# Editing a nanobody against a HicA family toxin

The target is a type II toxin-antitoxin system HicA family toxin from Mucilaginibacter.

Target sequence: MLTLTTHTLEKLEMLLKTSGYRVRYEKGNFKTGACLLQSSKMIVVNKFSNLESRIQSLVELLRELEIDHKQLDEKQIAFLHQLKQTNLQL

Starting nanobody, numbered sequentially along the chain: QVQLVEYGGGSVQAGGYLRLSCVASGSIYNILVTGWYRQAPGKERELVASIFSDGETEYADSVKGRFTISRDNAKNTVYLQMNSLKPEDTAVYYCAALRLMGRLPTYWGQGTQVTVSS

Co-folded model of the target and the binder:
């Protein structure tokens, strides 16, 4: 079970960044999501969303995306496996 | 919703230059990024250059130092200045824009041919 803290959000963001994604926070009327511009992988987070929604969205994205492990350290790989095996209860 | 039209394609000799324009019209507010892509025959479409709403730019390694992307907001136009052109730059060049709305839609132009002869 994930703790809903800014530390958890930071760990999720770092996992995405280390795996090659750019994470951008933007204001607007859109759903947080992945956008693949061919040579640049990008996650766009809705800046109006609250902490819980941000964590939930990034966990869902990390479960969907094929994450390259080559750049991840052992702690990040373990965290990713935890996310894929844990039923998220918020 | 968003229409993109490319201008400025054509034929030049190696070492020449061209300037492409991408003119946007329609519901063009909240565009996060506009980019130039190219597709040579038998190859996948690749990003050439992009410019974000905050002015950040990005270039493919193969064009760094030769191509420059810029934007004129008053004209709703994004430019690609292509200098020191090589035969391998021959491709159809497409403009694309990402809008910060809904499910982050991407809009594409129909493309303009650039041909560089040796």

All structures and outcomes described here are computed predictions, and none has been measured.

## F52->K + D54->Y + E58->P

The starting nanobody is the first working design. In its CDR2, F52 rests against target R24 and M42, while D54 and E58 form salt bridges with target R24 and R22, respectively. With all three replaced, predicted affinity falls. The candidate cannot be placed reliably, plausibly because it loses two acids and adds a positive charge beside the target's arginines. The edits are dropped.

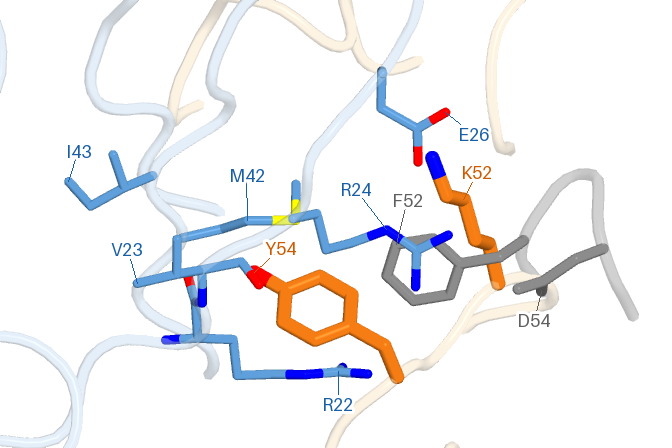
F52->K + D54->Y laid onto the earlier pose near target R22, R24 and M42, with old side chains gray, new ones orange and target residues blue. Here and below, any dashes link polar atoms that lie close in one sampled model; the discussion ignores those that don't recur across predictions.

## D54->E + E56->Q + M101->H

Binder D54 pairs with target R24, binder E56 pairs with target R22 and R24, and M101 in CDR3 grazes target N29 and F30. Predicted affinity is essentially unchanged. The nanobody shifts: its E54 pairs with target K27 and K47, H101 meets target N29, and Q56 has no lasting partner. New contacts with target Q38, R22 and R24 may offset packing lost at M42 and C35. The working design stays as it was.

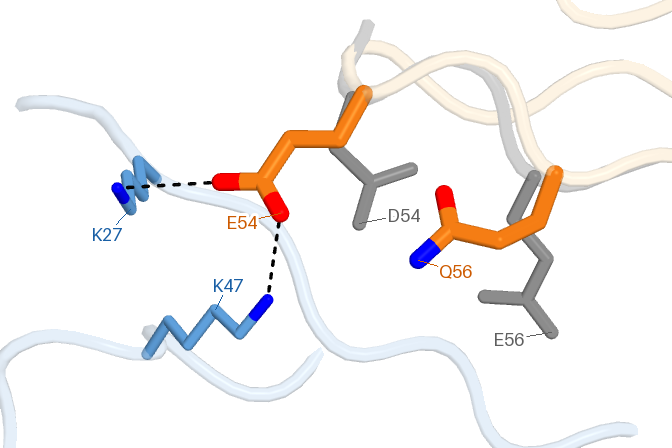
D54->E + E56->Q with target K27 and K47, the old binder laid onto the new pose.

## F52->S + G102->L + L104->V

Binder F52 covers target R24 and M42. In CDR3, G102 makes backbone-to-backbone hydrogen bonds with target N29 and K31, and L104 lies against target F30, G33 and V44. This candidate is expected to be a weaker binder and is set aside. No dependable binding mode emerges. Smaller side chains could sacrifice packing, and leucine could crowd the backbone pairing, but these effects cannot be separated.

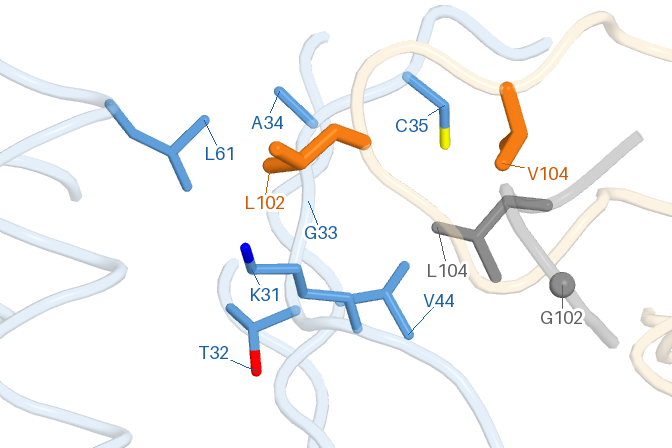
G102->L + L104->V with target K31, G33, C35 and V44.

## T57->I + M101->Y

T57 in CDR2 has no persistent target contact, and binder M101 only brushes target N29 and F30. Predicted affinity rises, and both edits enter the working design. I57 still has no partner, and Y101 touches the same loop just as lightly, so the contacts do not explain the gain.

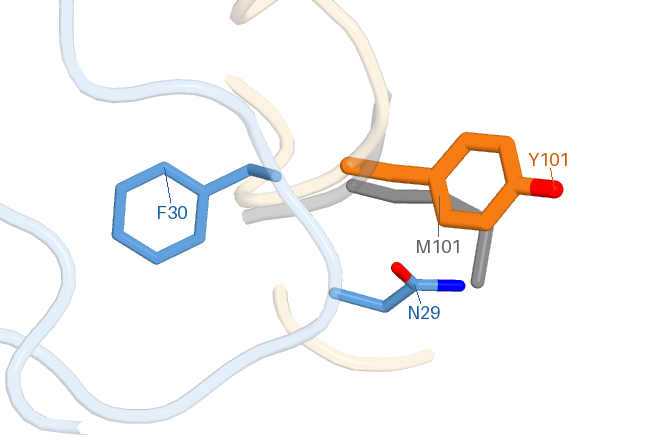
M101->Y beside target N29 and F30.

## L104->V

Binder L104 sits on the largely nonpolar patch formed by target F30, G33 and V44. Predicted affinity falls with valine, so leucine stays. The modelled complex becomes uncertain. Valine is shorter and branches nearer the backbone, which may fit poorly in this version of CDR3.

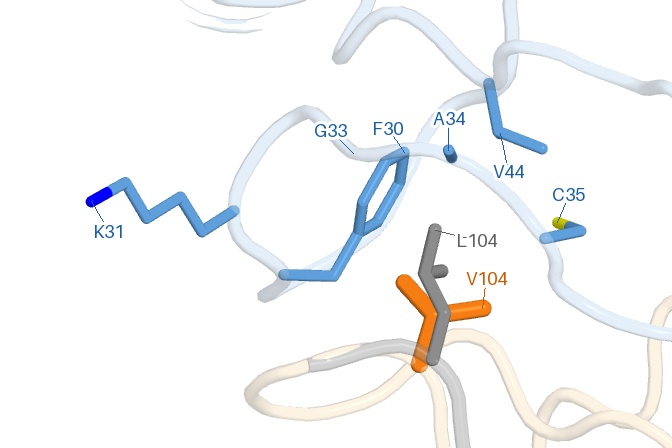
L104->V with target F30, G33, C35 and V44.

## F52->I

The ring of binder F52 lies against target R24 and M42. The isoleucine candidate is expected to be a much weaker binder and is discarded. Its position on the target is unresolved. Hydrophobicity alone seems insufficient here: a flat ring can lie along arginine and methionine side chains in a way that a branched aliphatic group probably cannot.

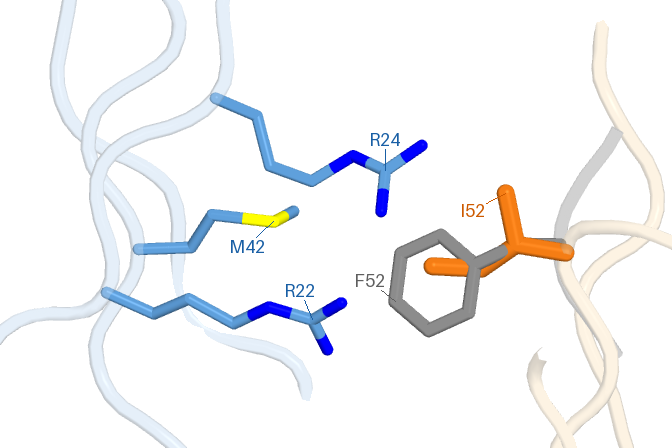
F52->I laid onto the earlier pose, with target R22, R24 and M42.

## Y29->D

Y29 in CDR1 makes no sustained contact with the target. The candidate is expected to be a stronger binder and becomes the working design. Binder D29 also lacks a partner, so direct contacts offer no explanation. Added negative charge might complement the target's basic residues from a distance.

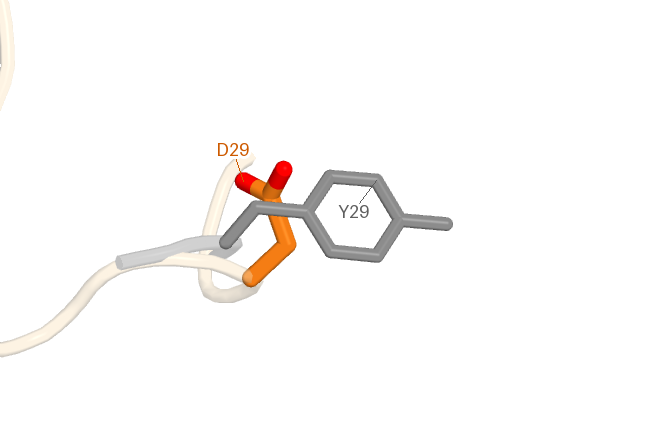
Y29->D, with no target residue near enough to be drawn.

## L98->I + R103->Y

In CDR3, L98 touches target C35, and R103 holds its positive charge close to that of target K31. Predicted affinity stays about level, and the pair is not adopted. Binder I98 reaches target L37 as well as C35, and Y103 rests against target K31. Broader packing and relief of repulsion both look favorable, yet together they bring no clear benefit in this design.

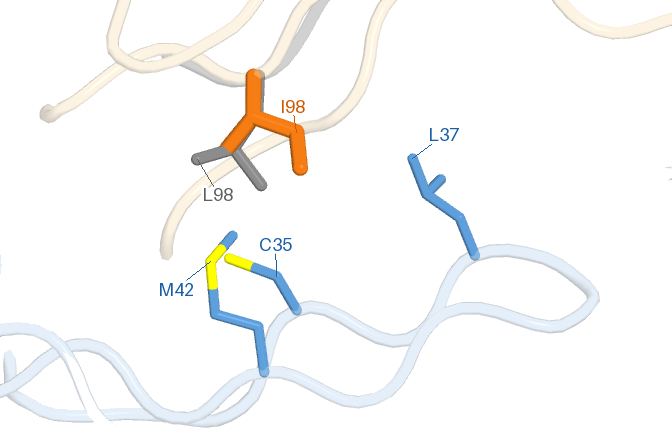
L98->I with target C35, L37 and M42.

## V33->Y + L98->I + R103->Y

The same pair now comes with an edit to V33 in CDR1, which only skims target L37. As before, binder L98 touches target C35 and binder R103 lies near target K31. Predicted affinity rises, and all three edits are carried forward.

Binder Y33 and I98 both contact target L37 and M42, with I98 also retaining C35, and Y103 meets target K31. Elsewhere, binder Y37 gains a hydrogen bond to target S40, while binder L104 and W108 reach target C35 and L37, respectively. Comparison with the previous candidate points to V33->Y, whose larger ring probably fills space over the hydrophobic strands. Whether it would help without the other two edits is untested.

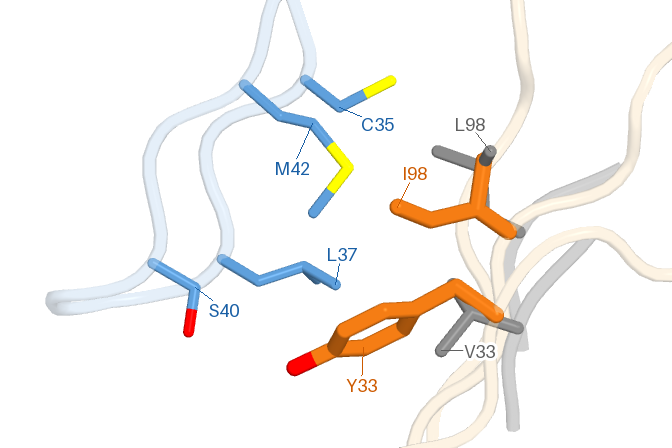
V33->Y + L98->I with target C35, L37, S40 and M42.

## L104->V

In the current working design, L104 contacts target F30, G33, C35 and V44. Shortening it makes predicted affinity fall sharply, and the edit is rejected. Valine touches the same four residues and binder T106 gains target C35, but binder Y103 loses its packing against target K31. A small rearrangement of CDR3 may be responsible, although the contacts hardly account for so large a drop.

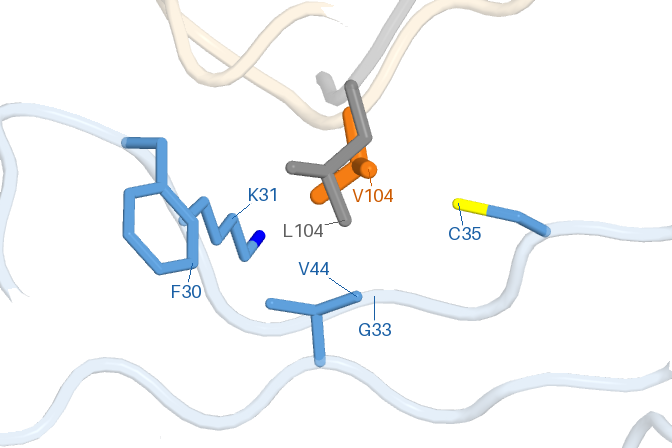
L104->V with target F30, K31, G33, C35 and V44.

## F52->N + L100->F + L104->P

Binder F52 contacts target R22, R24 and M42, binder L100 contacts target E26 and F30, and binder L104 covers the patch around target F30 and V44. A far weaker binder is expected, and the working design is retained. No reliable complex is predicted. Loss of the ring at 52, extra bulk at 100 and proline's backbone constraint at 104 could each contribute.

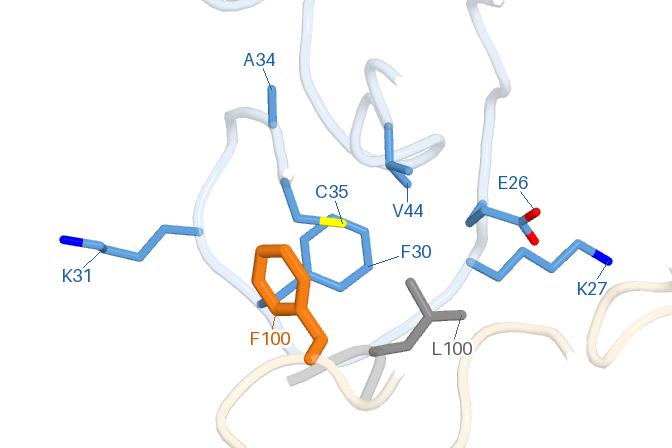
L100->F with target E26, F30 and V44.

## I28->T + L104->V + T106->V

I28 in CDR1 has no stable partner, binder L104 lies on target F30, G33, C35 and V44, and binder T106 touches target L37. Predicted affinity falls steeply, so none of these edits is kept.

T28 remains without a partner, V104 misses target G33, and V106 adds target C35. Binder L100 gains target V44, but the salt bridge from binder E56 to target R22 disappears, as does the packing of binder Y103 against target K31. The drop resembles that from L104->V alone, though the other edits may play a part.

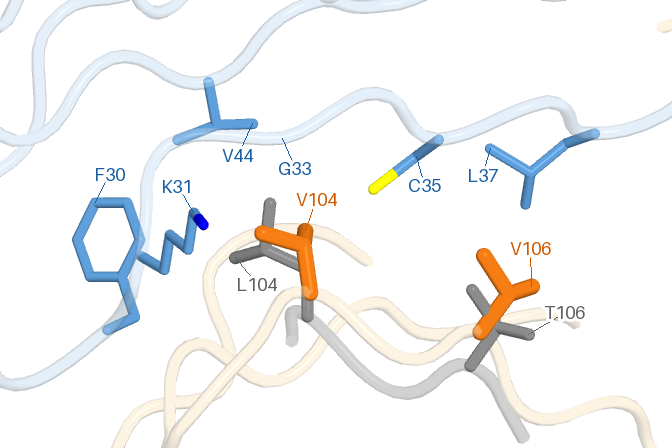
L104->V + T106->V with target F30, G33, C35, L37 and V44.

## I28->T + L104->V + P105->T

Neither I28 nor P105 of the binder holds a lasting target contact, while L104 again starts on target F30, G33, C35 and V44. This combination is expected to be a stronger binder, and it becomes the working design.

V104 keeps all four contacts, and neither new threonine engages the target steadily. Binder L47 gains a backbone hydrogen bond to target S39, and binder L100 and T106 add target V44 and C35, respectively. Binder E56 again loses target R22, and Y103 loosens from target K31.

This candidate differs from the previous one only in having threonine at both 105 and 106. Removing proline may let CDR3 settle around the shorter valine, which would fit the fall in predicted affinity whenever V104 precedes P105. However, P105->T is never tested alone.

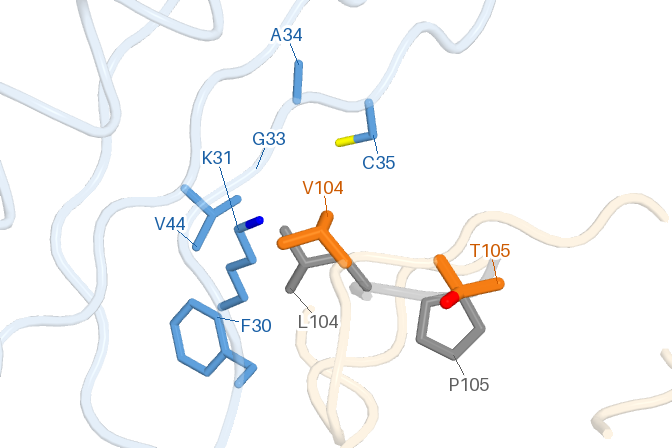
L104->V + P105->T with target F30, G33, C35 and V44.

## E56->R + I98->E + G102->D

Binder E56 forms a salt bridge with target R24, binder I98 lies on target C35, L37 and M42, and binder G102 pairs with the backbone of target N29 and K31. There is a large fall in predicted affinity, and the edits are dropped. The candidate has no trustworthy placement. Possible causes include arginine facing arginine, an acid on a hydrophobic surface, and a side chain where close backbone pairing may require glycine.

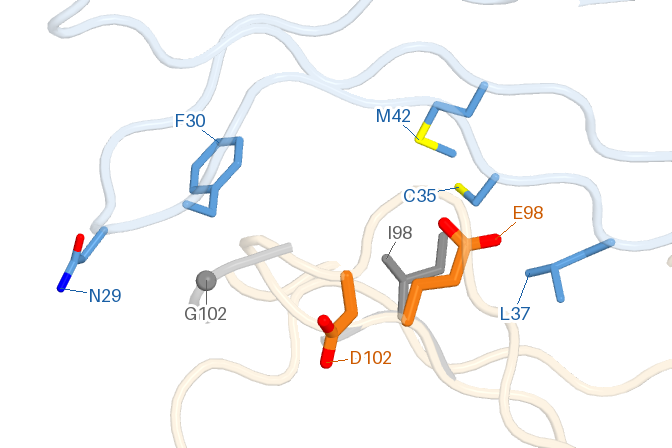
I98->E + G102->D laid onto the earlier pose, with target N29, F30, C35, L37 and M42.

## Y33->F + Y103->I

Binder Y33 rests on target L37 and M42, whereas binder Y103 now only grazes target F30 and K31. The candidate is expected to be a weaker binder, so both tyrosines stay. F33 keeps target L37 but loses M42, and I103 makes the same slight contacts as its predecessor. The hydroxyl of Y33 may help seat the ring, though an effect at 103 cannot be excluded.

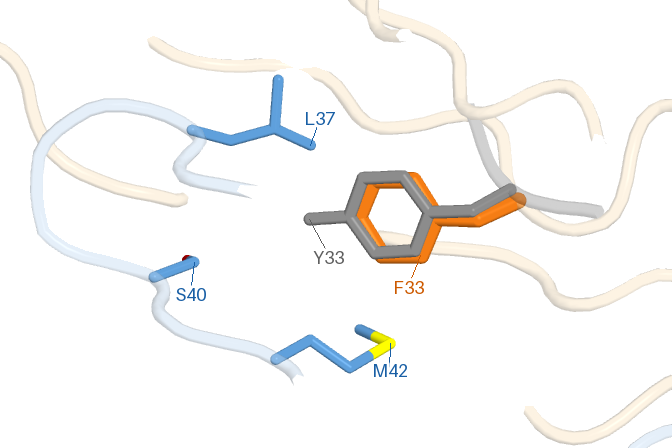
Y33->F with target L37, S40 and M42.

## E58->D + A96->L + I98->P

Binder E58 pairs with target R22, binder A96 touches target L37, and binder I98 spans target C35, L37 and M42. Predicted affinity falls by a wide margin, leaving the working design unchanged. The binding geometry is too uncertain to assign contacts. Aspartate may be too short for the salt bridge, leucine may crowd target L37, and proline may distort the base of CDR3.

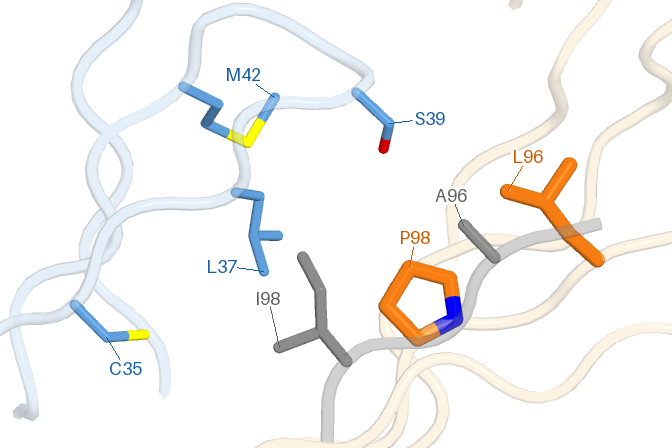
A96->L + I98->P with target C35, L37, S39 and M42.

## T57->I + M101->Y + Y29->D + V33->Y + L98->I + R103->Y + I28->T + L104->V + P105->T

The best design overall carries these nine edits and is expected to be a much stronger binder than the starting nanobody. Its interface is predicted with confidence.

Final sequence: QVQLVEYGGGSVQAGGYLRLSCVASGSTDNILYTGWYRQAPGKERELVASIFSDGEIEYADSVKGRFTISRDNAKNTVYLQMNSLKPEDTAVYYCAAIRLYGYVTTYWGQGTQVTVSS

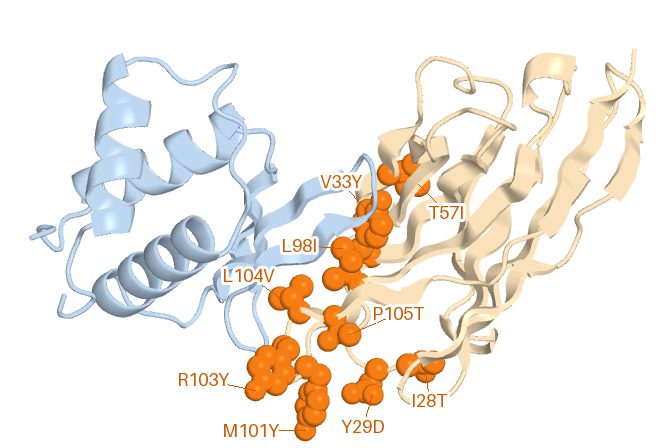
The whole final complex, with the target pale blue, the binder pale orange and side chains that differ from the start as orange spheres.

The predictions favor a binder that covers the hydrophobic strand residues C35, L37, M42 and V44 of the target, along with its loop residue F30. Tyrosine at binder position 33 and aliphatic side chains at 32, 98, 100 and 104 provide that cover, supported by A96, T106 and W108. At 104, leucine is preferred while P105 is present, and valine is favored only in the candidate that also carries T28 and T105.

Around this core, the predictions favor an aromatic ring at binder position 52 and acids at 54, 56 and 58, facing target R22 and R24. They also retain binder G102 for backbone pairing with target N29 and K31, and framework Y37, R45 and L47 against target Q38 to S40.

The clearest edits to avoid are F52->I and L104->V on its own. On the less direct evidence of combined edits, the predictions also disfavor positive charge facing the target's arginines, an acid at binder position 98, proline at 98 or 104, and replacement of the glycine at 102.